# Shaping a minibinder for an archaeal PUA-like domain

The starting design is a 65-residue minibinder with two helices joined by a loop, and modelling finds no dependable way for it to sit on its target. That target is an archaeal rRNA small subunit methyltransferase F RNA-binding PUA-like domain-containing protein.

Target sequence: MMQHLKILNSKEQKNIRKLLKEEFGFEETLEYVFLINNKQRVYIINRDIERVDLETLRIDAMGLYFGTLEGGGLRLSIEGSQIIGPKANKNILEINDKQFELWLKGVDFEIETTLLGFVLVKYEKEFVGCGRIKNDVLMNFVPKARRLTVVNK

Starting binder: MSKRERLLKKYYRVLMLVMRLKTRLKGYPGDNMKEVLKEYKKQEKKEKKLQKEVEEQGEKEAAEQ

The predicted pose of the binder on its target:
Amino acid sequence: MMQHLKILNSKEQKNIRKLLKEEFGFEETLEYVFLINNKQRVYIINRDIERVDLETLRIDAMGLYFGTLEGGGLRLSIEGSQIIGPKANKNILEINDKQFELWLKGVDFEIETTLLGFVLVKYEKEFVGCGRIKNDVLMNFVPKARRLTVVNK
Amino acid sequence: MSKRERLLKKYYRVLMLVMRLKTRLKGYPGDNMKEVLKEYKKQEKKEKKLQKEVEEQGEKEAAEQ
């Protein structure tokens, strides 16, 4: 089976670093191989991946989903936010317990902020994904498979 | 804080730990990967148990209303 993944060239990697700097103030070197598919989903792999038992991790695709190029920017995955967030210095949005519950349920909610565009969402000490601020609403991109389905009383 | 709210917060903390462990395994396969993998499996099982407990507690409290 042929995978539809392309390894990013140096120009394309430079664009990824540019977007990370512009959106999140992230300027650290990333020691990954970057891949992209035809839907603009960006994946990363570490060259030491063979040291991990892939069958135990149930990895169906090579690499870790890092983010999606859309709307002229880079929307990070949950895992991407965990890699980028600790060294980021802008567009970090902290949320409380109630907001985190809504976040995990995939619910957009109103939030008072001066931030606009893509934001790194942080709950307590953890980065929990990337959202988008539009019209005072935090828009959610938590994948359906990872959303909390527990009914709140 | 109600019992359901305490369980839910515990579930969230375990869920975030699972996500962090998964990111570490895929993004940084350092010298302690066997220990990280063992902990990931443990926490993933705990996550699923807590998810079920939160659901059951919610149904129990709804029935008591």
């Amino acid at each position: 089976m042929m995978q539809h993944l392309k390894i990013l060239n140096s120009k394309e990697q430079k664009n990824i670093r540019k977007l990370l700097k512009e959106e999140f103030g992230f300027e650290e070197t990333l020691e990954y191989v970057f891949l992209i598919n035809n839907k603009q989903r960006v994946y990363i792999i570490n060259r030491d991946i063979e040291r991990v038992d892939l069958e135990t991790l149930r990895i169906d695709a090579m690499g870790l989903y890092f983010g999606t190029l859309e709307g002229g920017g880079l929307r990070l995955s949950i895992e991407g936010s965990q890699i980028i967030g600790p060294k980021a210095n802008k567009n970090i949005l902290e949320i409380n317990d109630k907001q985190f519950e809504l976040w995990l349920k995939g619910v957009d909610f109103e939030i008072e902020t001066t931030l606009l565009g893509f934001v790194l969402v942080k709950y307590e000490k953890e980065f929990v994904g990337c959202g988008r601020i539009k019209n005072d609403v935090l828009m959610n991109f938590v994948p359906k498979a990872r959303r909390l389905t527990v009914v709140n009383k | 804080m109600s019992k359901r709210e305490r369980l839910l917060k515990k579930y969230y903390r375990v869920l975030m730990l699972v996500m962090r462990l998964k990111t570490r395994l895929k993004g940084y396969p350092g010298d302690n990967m066997k220990e990280v993998l063992k902990e990931y499996k443990k926490q993933e099982k705990k996550e699923k148990k807590l998810q079920k407990e939160v659901e059951e507690q919610g149904e129990k409290e709804a029935a008591e209303q």

All structures and binding effects here are computed, not measured. Each round makes replacements in the binder and compares the result with the best design so far, called the reference.

## 1. E55D and A62G

With E55D and A62G, binding is expected to stay about level with the starting design. Both replacements lie in the second helix, where one shortens an acidic side chain and the other removes a methyl group. Neither design can be placed reliably on the target, so there are no contacts to compare. The start remains the reference.

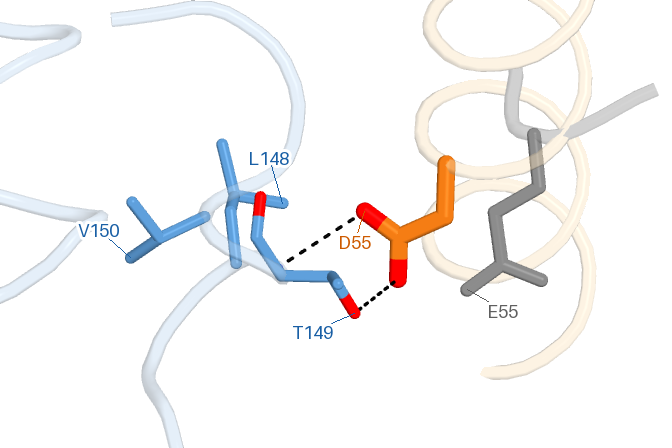
E55D near target L148, T149 and V150, with the old side chain in gray, the new one in orange and target residues in blue. In every panel, a dashed line is a polar contact in that particular model; the discussion ignores those that don't recur across predictions.

## 2. M19A and E55D

Against the target, M19A with E55D makes for a far better predicted binder. The design now has a defined position. A19, in the first helix, rests against target E79, while D55 packs against target T149 and makes hydrogen bonds to it, including one to its backbone.

Methionine may have been too bulky to let the first helix settle. That fits the lack of progress with E55D in round 1, although M19A is never tested alone. Both replacements carry forward.

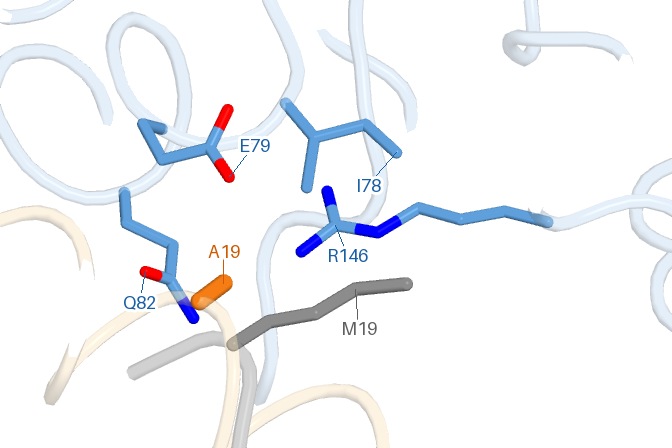
M19A beside target I78, E79, Q82 and R146.

## 3. R13H and T23W

The R13H and T23W variant shows a large loss in predicted affinity. In the reference's first helix, R13 only grazes target E124, while T23 nestles against target L64 and I83. The variant no longer has a reliable placement. Tryptophan plausibly overfills a space suited to threonine, though R13H may contribute. Neither is kept.

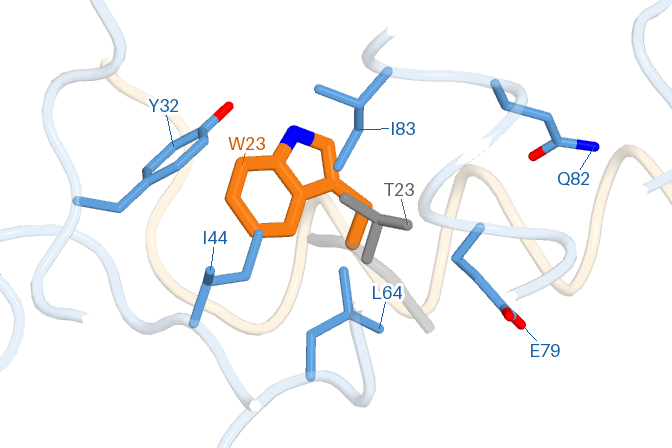
T23W among target Y32, I44, L64, E79, Q82 and I83.

## 4. G27V

Here's the takeaway for G27V: predicted binding improves. At the end of the first helix, glycine offers only a backbone hydrogen bond to target N46. Valine still bonds to N46 through its backbone and adds packing against target Y32, I44 and L64. Covering this hydrophobic patch is the likely benefit.

Nearby, binder K26 gains a hydrogen bond to the backbone of target G63, binder P29 takes over from Y28 against N46, and binder M33 leaves target L57. G27V joins the reference.

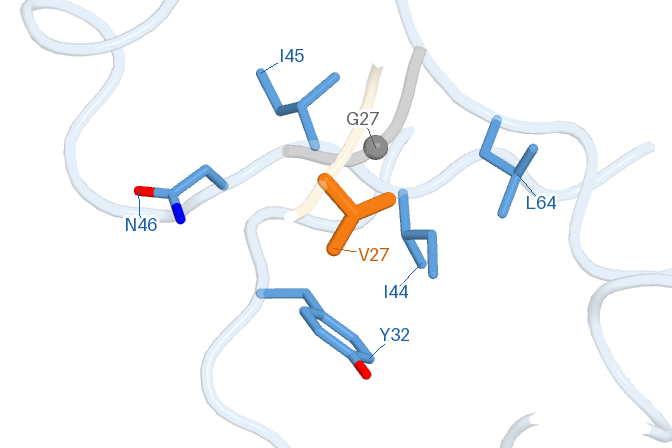
G27V with target Y32, I44, I45, N46 and L64.

## 5. K22Y and K26N

If K22Y and K26N are made, the binder is predicted to bind far worse. In the first helix, K22 forms a salt bridge with target E79, and K26 hydrogen-bonds to the backbone of target G63. The new residues still lie against target L64, but both polar links disappear, as does a bond from binder K48 to the backbone of target A145.

Lysine may suit this stretch because it combines a long hydrocarbon stem for packing with a charged tip. The reference keeps both lysines.

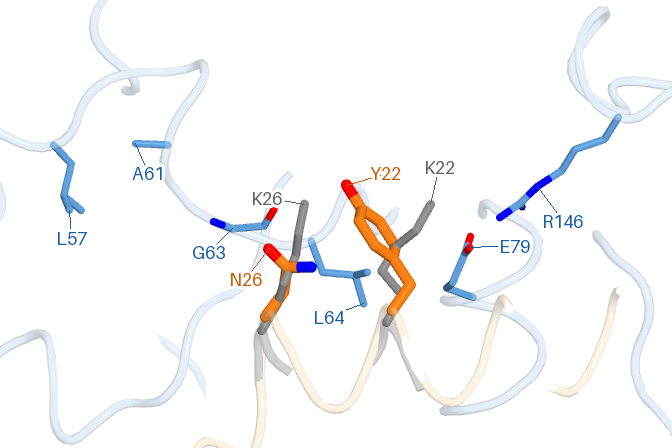
K22Y and K26N near target G63, L64, E79 and R146.

## 6. R4K and E59A

R4K with E59A is likely a wash for predicted binding. Near the start of the first helix, lysine preserves arginine's salt bridge to target E101. Late in the second helix, alanine only brushes target V151, where glutamate packed against it. That packing appears dispensable, and the reference stays as it is.

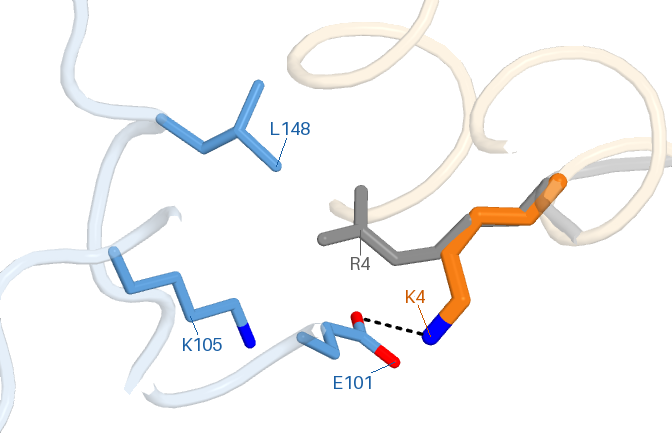
R4K alongside target E101, K105 and L148.

## 7. R13F and K48Y

Once R13F and K48Y are in place, binding is expected to decrease relative to the reference. R13's light touch on target E124 goes, along with the hydrogen bond from K48, in the second helix, to the backbone of target A145. Neither new ring finds a lasting partner on the target, although binder Y12 gains contact with target V128. Trading polar contacts for unused aromatic surface may explain the decline. The pair is dropped.

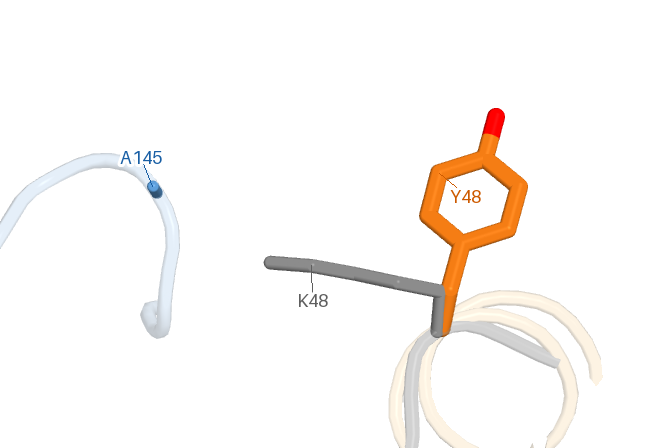
K48Y near target A145.

## 8. K9R and L25I

K9R with L25I makes for a worse predicted binder. K9, in the first helix, forms salt bridges with target D97 and E124 and a hydrogen bond with target Y123. Arginine retains the bridges but loses the hydrogen bond, and binder K48 also loses its bond to target A145.

Position 25 has no persistent target contact with either side chain, though isoleucine is generally less comfortable in a helix. Either replacement could be responsible, and neither carries forward.

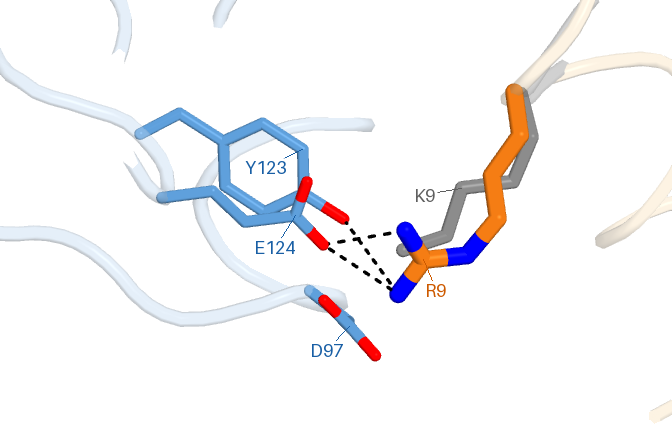
K9R with target D97, Y123 and E124.

## 9. K26H

Variant K26H shows essentially no change in computed affinity. Histidine packs against target G63 and L64 as lysine does. The hydrogen bond to G63 disappears, while a backbone-to-backbone bond with target N46 appears, perhaps in compensation.

Position 26 evidently can do without lysine. That casts suspicion on K22Y in round 5, although asparagine need not behave like histidine. The reference is unchanged.

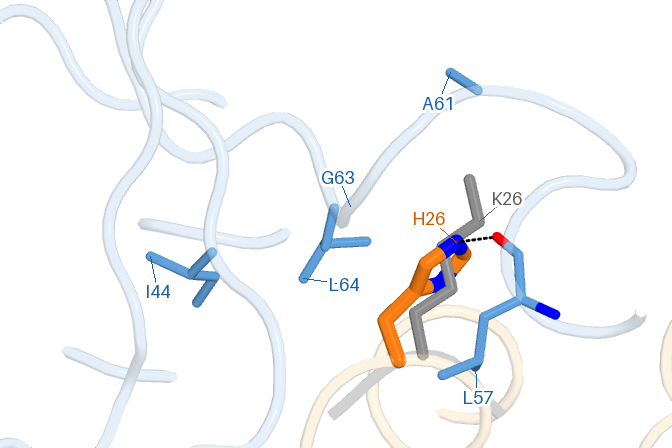
K26H among target I44, L57, A61, G63 and L64.

## 10. G58Y

The takeaway for G58Y is that predicted binding holds steady. Glycine, in the second helix, scarcely reaches target V151. Tyrosine hydrogen-bonds to target E101 and packs against E101, K105 and V150. Elsewhere, binder L8 gains contact with target L104, while binder K9 loses its salt bridge to target D97.

The gains and losses may cancel, but added contact clearly does not guarantee a better prediction. G58 stays.

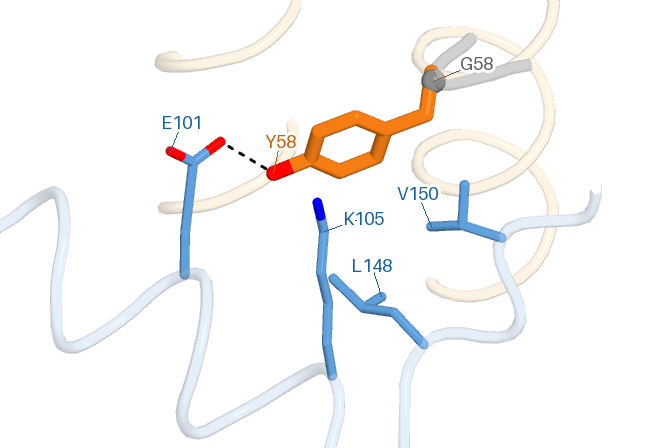
G58Y beside target E101, K105, L148 and V150.

## 11. D55N and E59F

If D55N and E59F are made, the binder is expected to bind about equally well. Asparagine reproduces aspartate's hydrogen bonds to target T149 and its packing against L148 and T149, suggesting that position 55 needs no negative charge. F59 lies against target T149 as well as V151, and binder L8 again reaches target L104, without a net benefit. The reference stands.

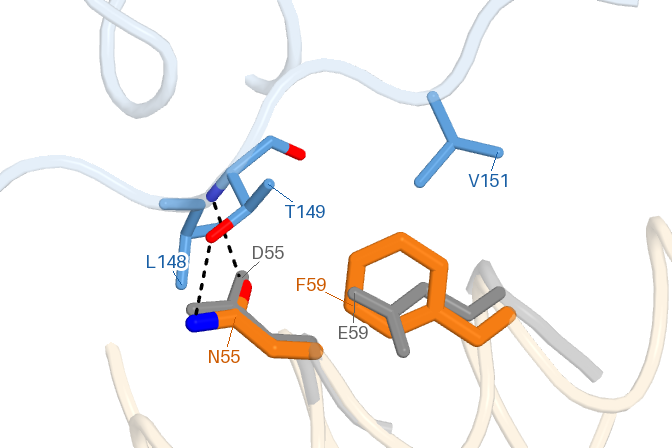
D55N and E59F along target L148, T149 and V151.

## 12. D55T

D55T is predicted to be a wash. Threonine keeps the packing against target T149 and the hydrogen bond to its backbone, but gives up the other T149 bond and the contact with target L148. Aspartate, asparagine and threonine all share the backbone bond, so that may be the useful feature. D55 remains in the reference.

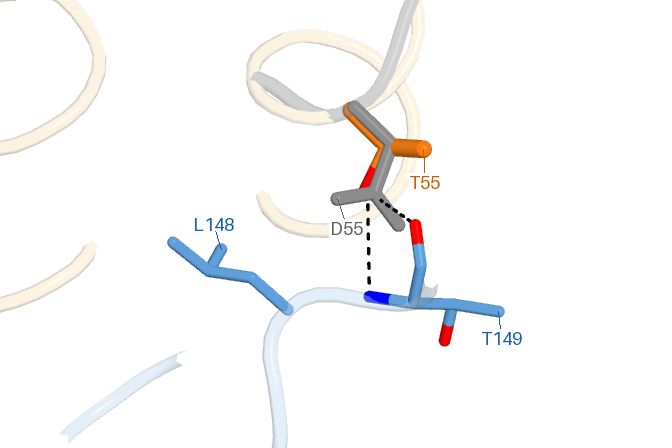
D55T next to target L148 and T149.

## 13. R4A and L15H

With R4A and L15H, binding is expected to fall below the reference. Alanine gives up the salt bridge to target E101 and makes no lasting contact of its own. Midway along the first helix, histidine keeps leucine's packing against target R146, adds a backbone hydrogen bond to it and reaches target L104.

The added contacts do not explain a decline. Leaving E101 without a partner at position 4, or partly burying a polar histidine, could. Both replacements are set aside.

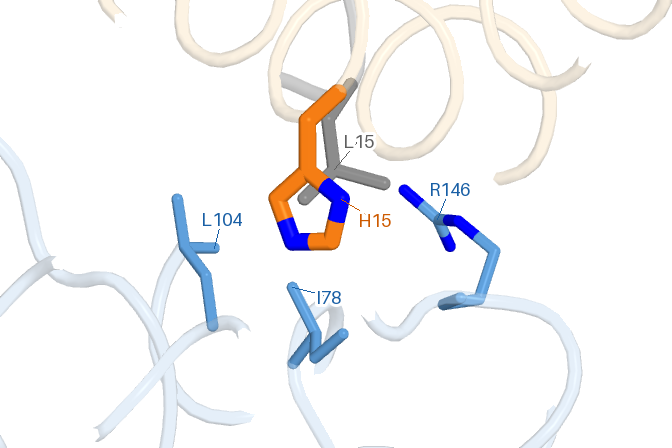
L15H with target I78, L104 and R146.

## 14. K9M and Q51D

Against the target, K9M with Q51D makes for a far worse predicted binder. In the reference, K9 links to target D97, E124 and Y123, while Q51, in the second helix, hydrogen-bonds to the backbones of target A145 and R147. The variant cannot be positioned with confidence.

Methionine lacks the charge for salt bridges, and aspartate is shorter than glutamine and lacks its hydrogen-bond donor. Each helix may therefore have lost an anchor. The reference retains K9 and Q51.

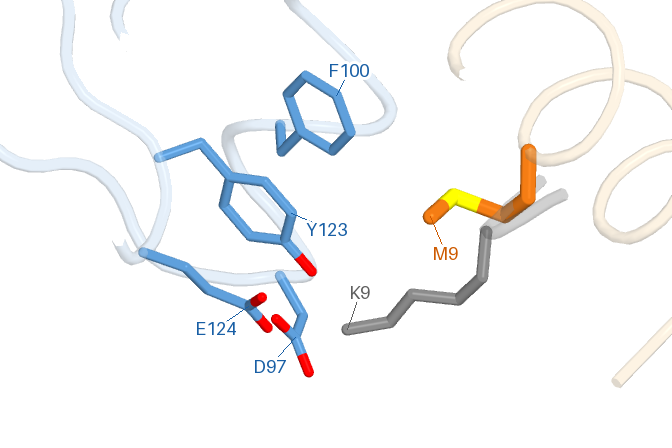
K9M near target D97, F100, Y123 and E124.

## 15. Y12Q and T23M

The Y12Q and T23M variant shows a large loss in computed affinity. Y12, in the first helix, packs against target F100, Y123 and E126 and hydrogen-bonds to the Y123 backbone. Glutamine keeps only the F100 and Y123 packing. Binder M16 also loses its backbone bond to target Q82.

M23 touches target L64 and I83 just as threonine does. The contacts point toward the missing tyrosine, but crowding at position 23 remains possible. Neither replacement is kept.

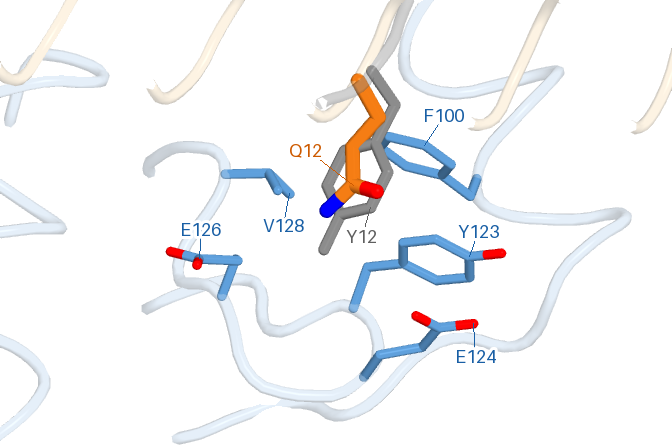
Y12Q among target F100, Y123, E124, E126 and V128.

## 16. R4Y and L8M

R4Y with L8M is likely an improvement in predicted binding. Tyrosine trades the salt bridge with target E101 for packing against it, and removes a positive charge from beside target K105. One helical turn along, L8 touches only E101, whereas the flexible methionine also reaches target L104 and L148.

Binder Y11 loses contact with L104, but binder Y12 gains a hydrogen bond to target E124 and packing against V128. Better hydrophobic coverage and less repulsion may both help, and the two replacements enter the reference together.

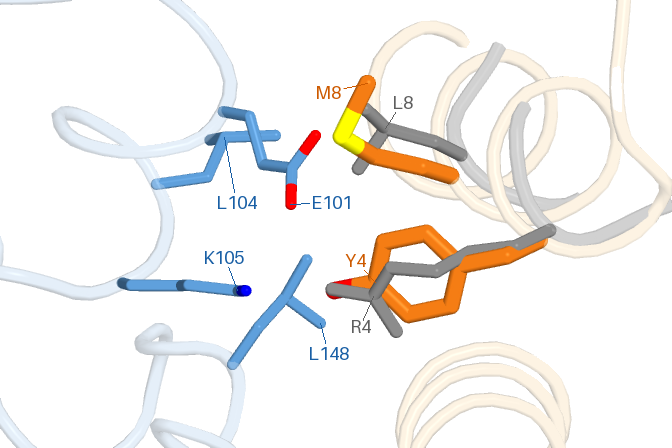
R4Y and L8M beside target E101, L104, K105 and L148.

## 17. Y12Q and M16V

If Y12Q and M16V are made, the binder is predicted to bind far worse. Glutamine loses tyrosine's hydrogen bonds to target Y123 and E124 and its packing against E126 and V128. One turn away, valine still touches E126 but lacks methionine's contact with V128 and its backbone bond to target Q82.

Both variants containing Y12Q fall sharply, suggesting that the ring and its hydroxyl matter, although each includes a second replacement. The pair is discarded.

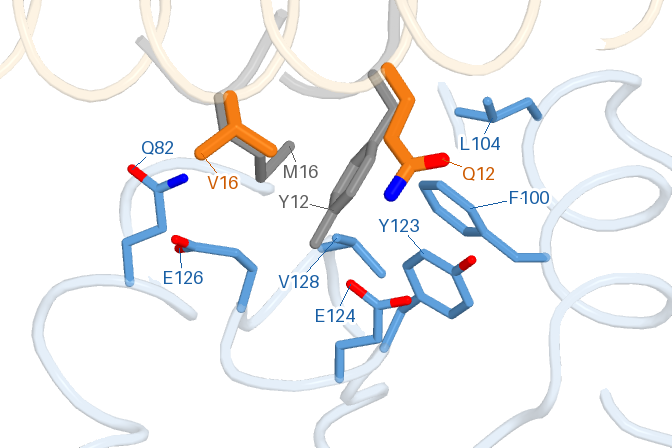
Y12Q and M16V with target Q82, F100, Y123, E124, E126 and V128.

## The resulting design

The best design overall comes from round 16. It carries R4Y, L8M, M19A, G27V and E55D, has a confidently modelled interface and is predicted to bind far better than the start.

Final binder: MSKYERLMKKYYRVLMLVARLKTRLKVYPGDNMKEVLKEYKKQEKKEKKLQKEVDEQGEKEAAEQ

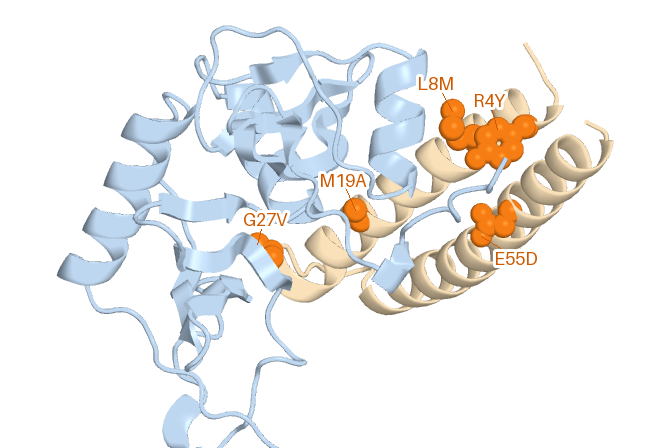
The whole final complex, with the target in pale blue, the binder in pale orange and side chains that differ from the start as orange spheres.

## What this target wants

The predictions favor a first helix that carries most of the interface, with side chains sized to fit. The clearest evidence is for valine at binder position 27, against target Y32, I44 and L64. Paired replacements suggest small residues at 19 and 23, tyrosine at 12, leucine at 15 and methionine at 16, along with Y4 and M8 near target E101 and L104.

They also favor specific polar partners: binder K9 for target D97, E124 and Y123, and binder K22 for target E79. On the second helix, glutamine at 51 and a compact polar residue at 55 hold the target's backbone between A145 and T149. Position 26 accepts lysine or histidine, while aromatic bulk at 58 or 59 brings no evident predicted gain.

The computed results argue against large side chains at 19 and 23, giving up Y12 or the polar anchors, and placing aromatic rings at 13 and 48, where they find nothing on the target to hold.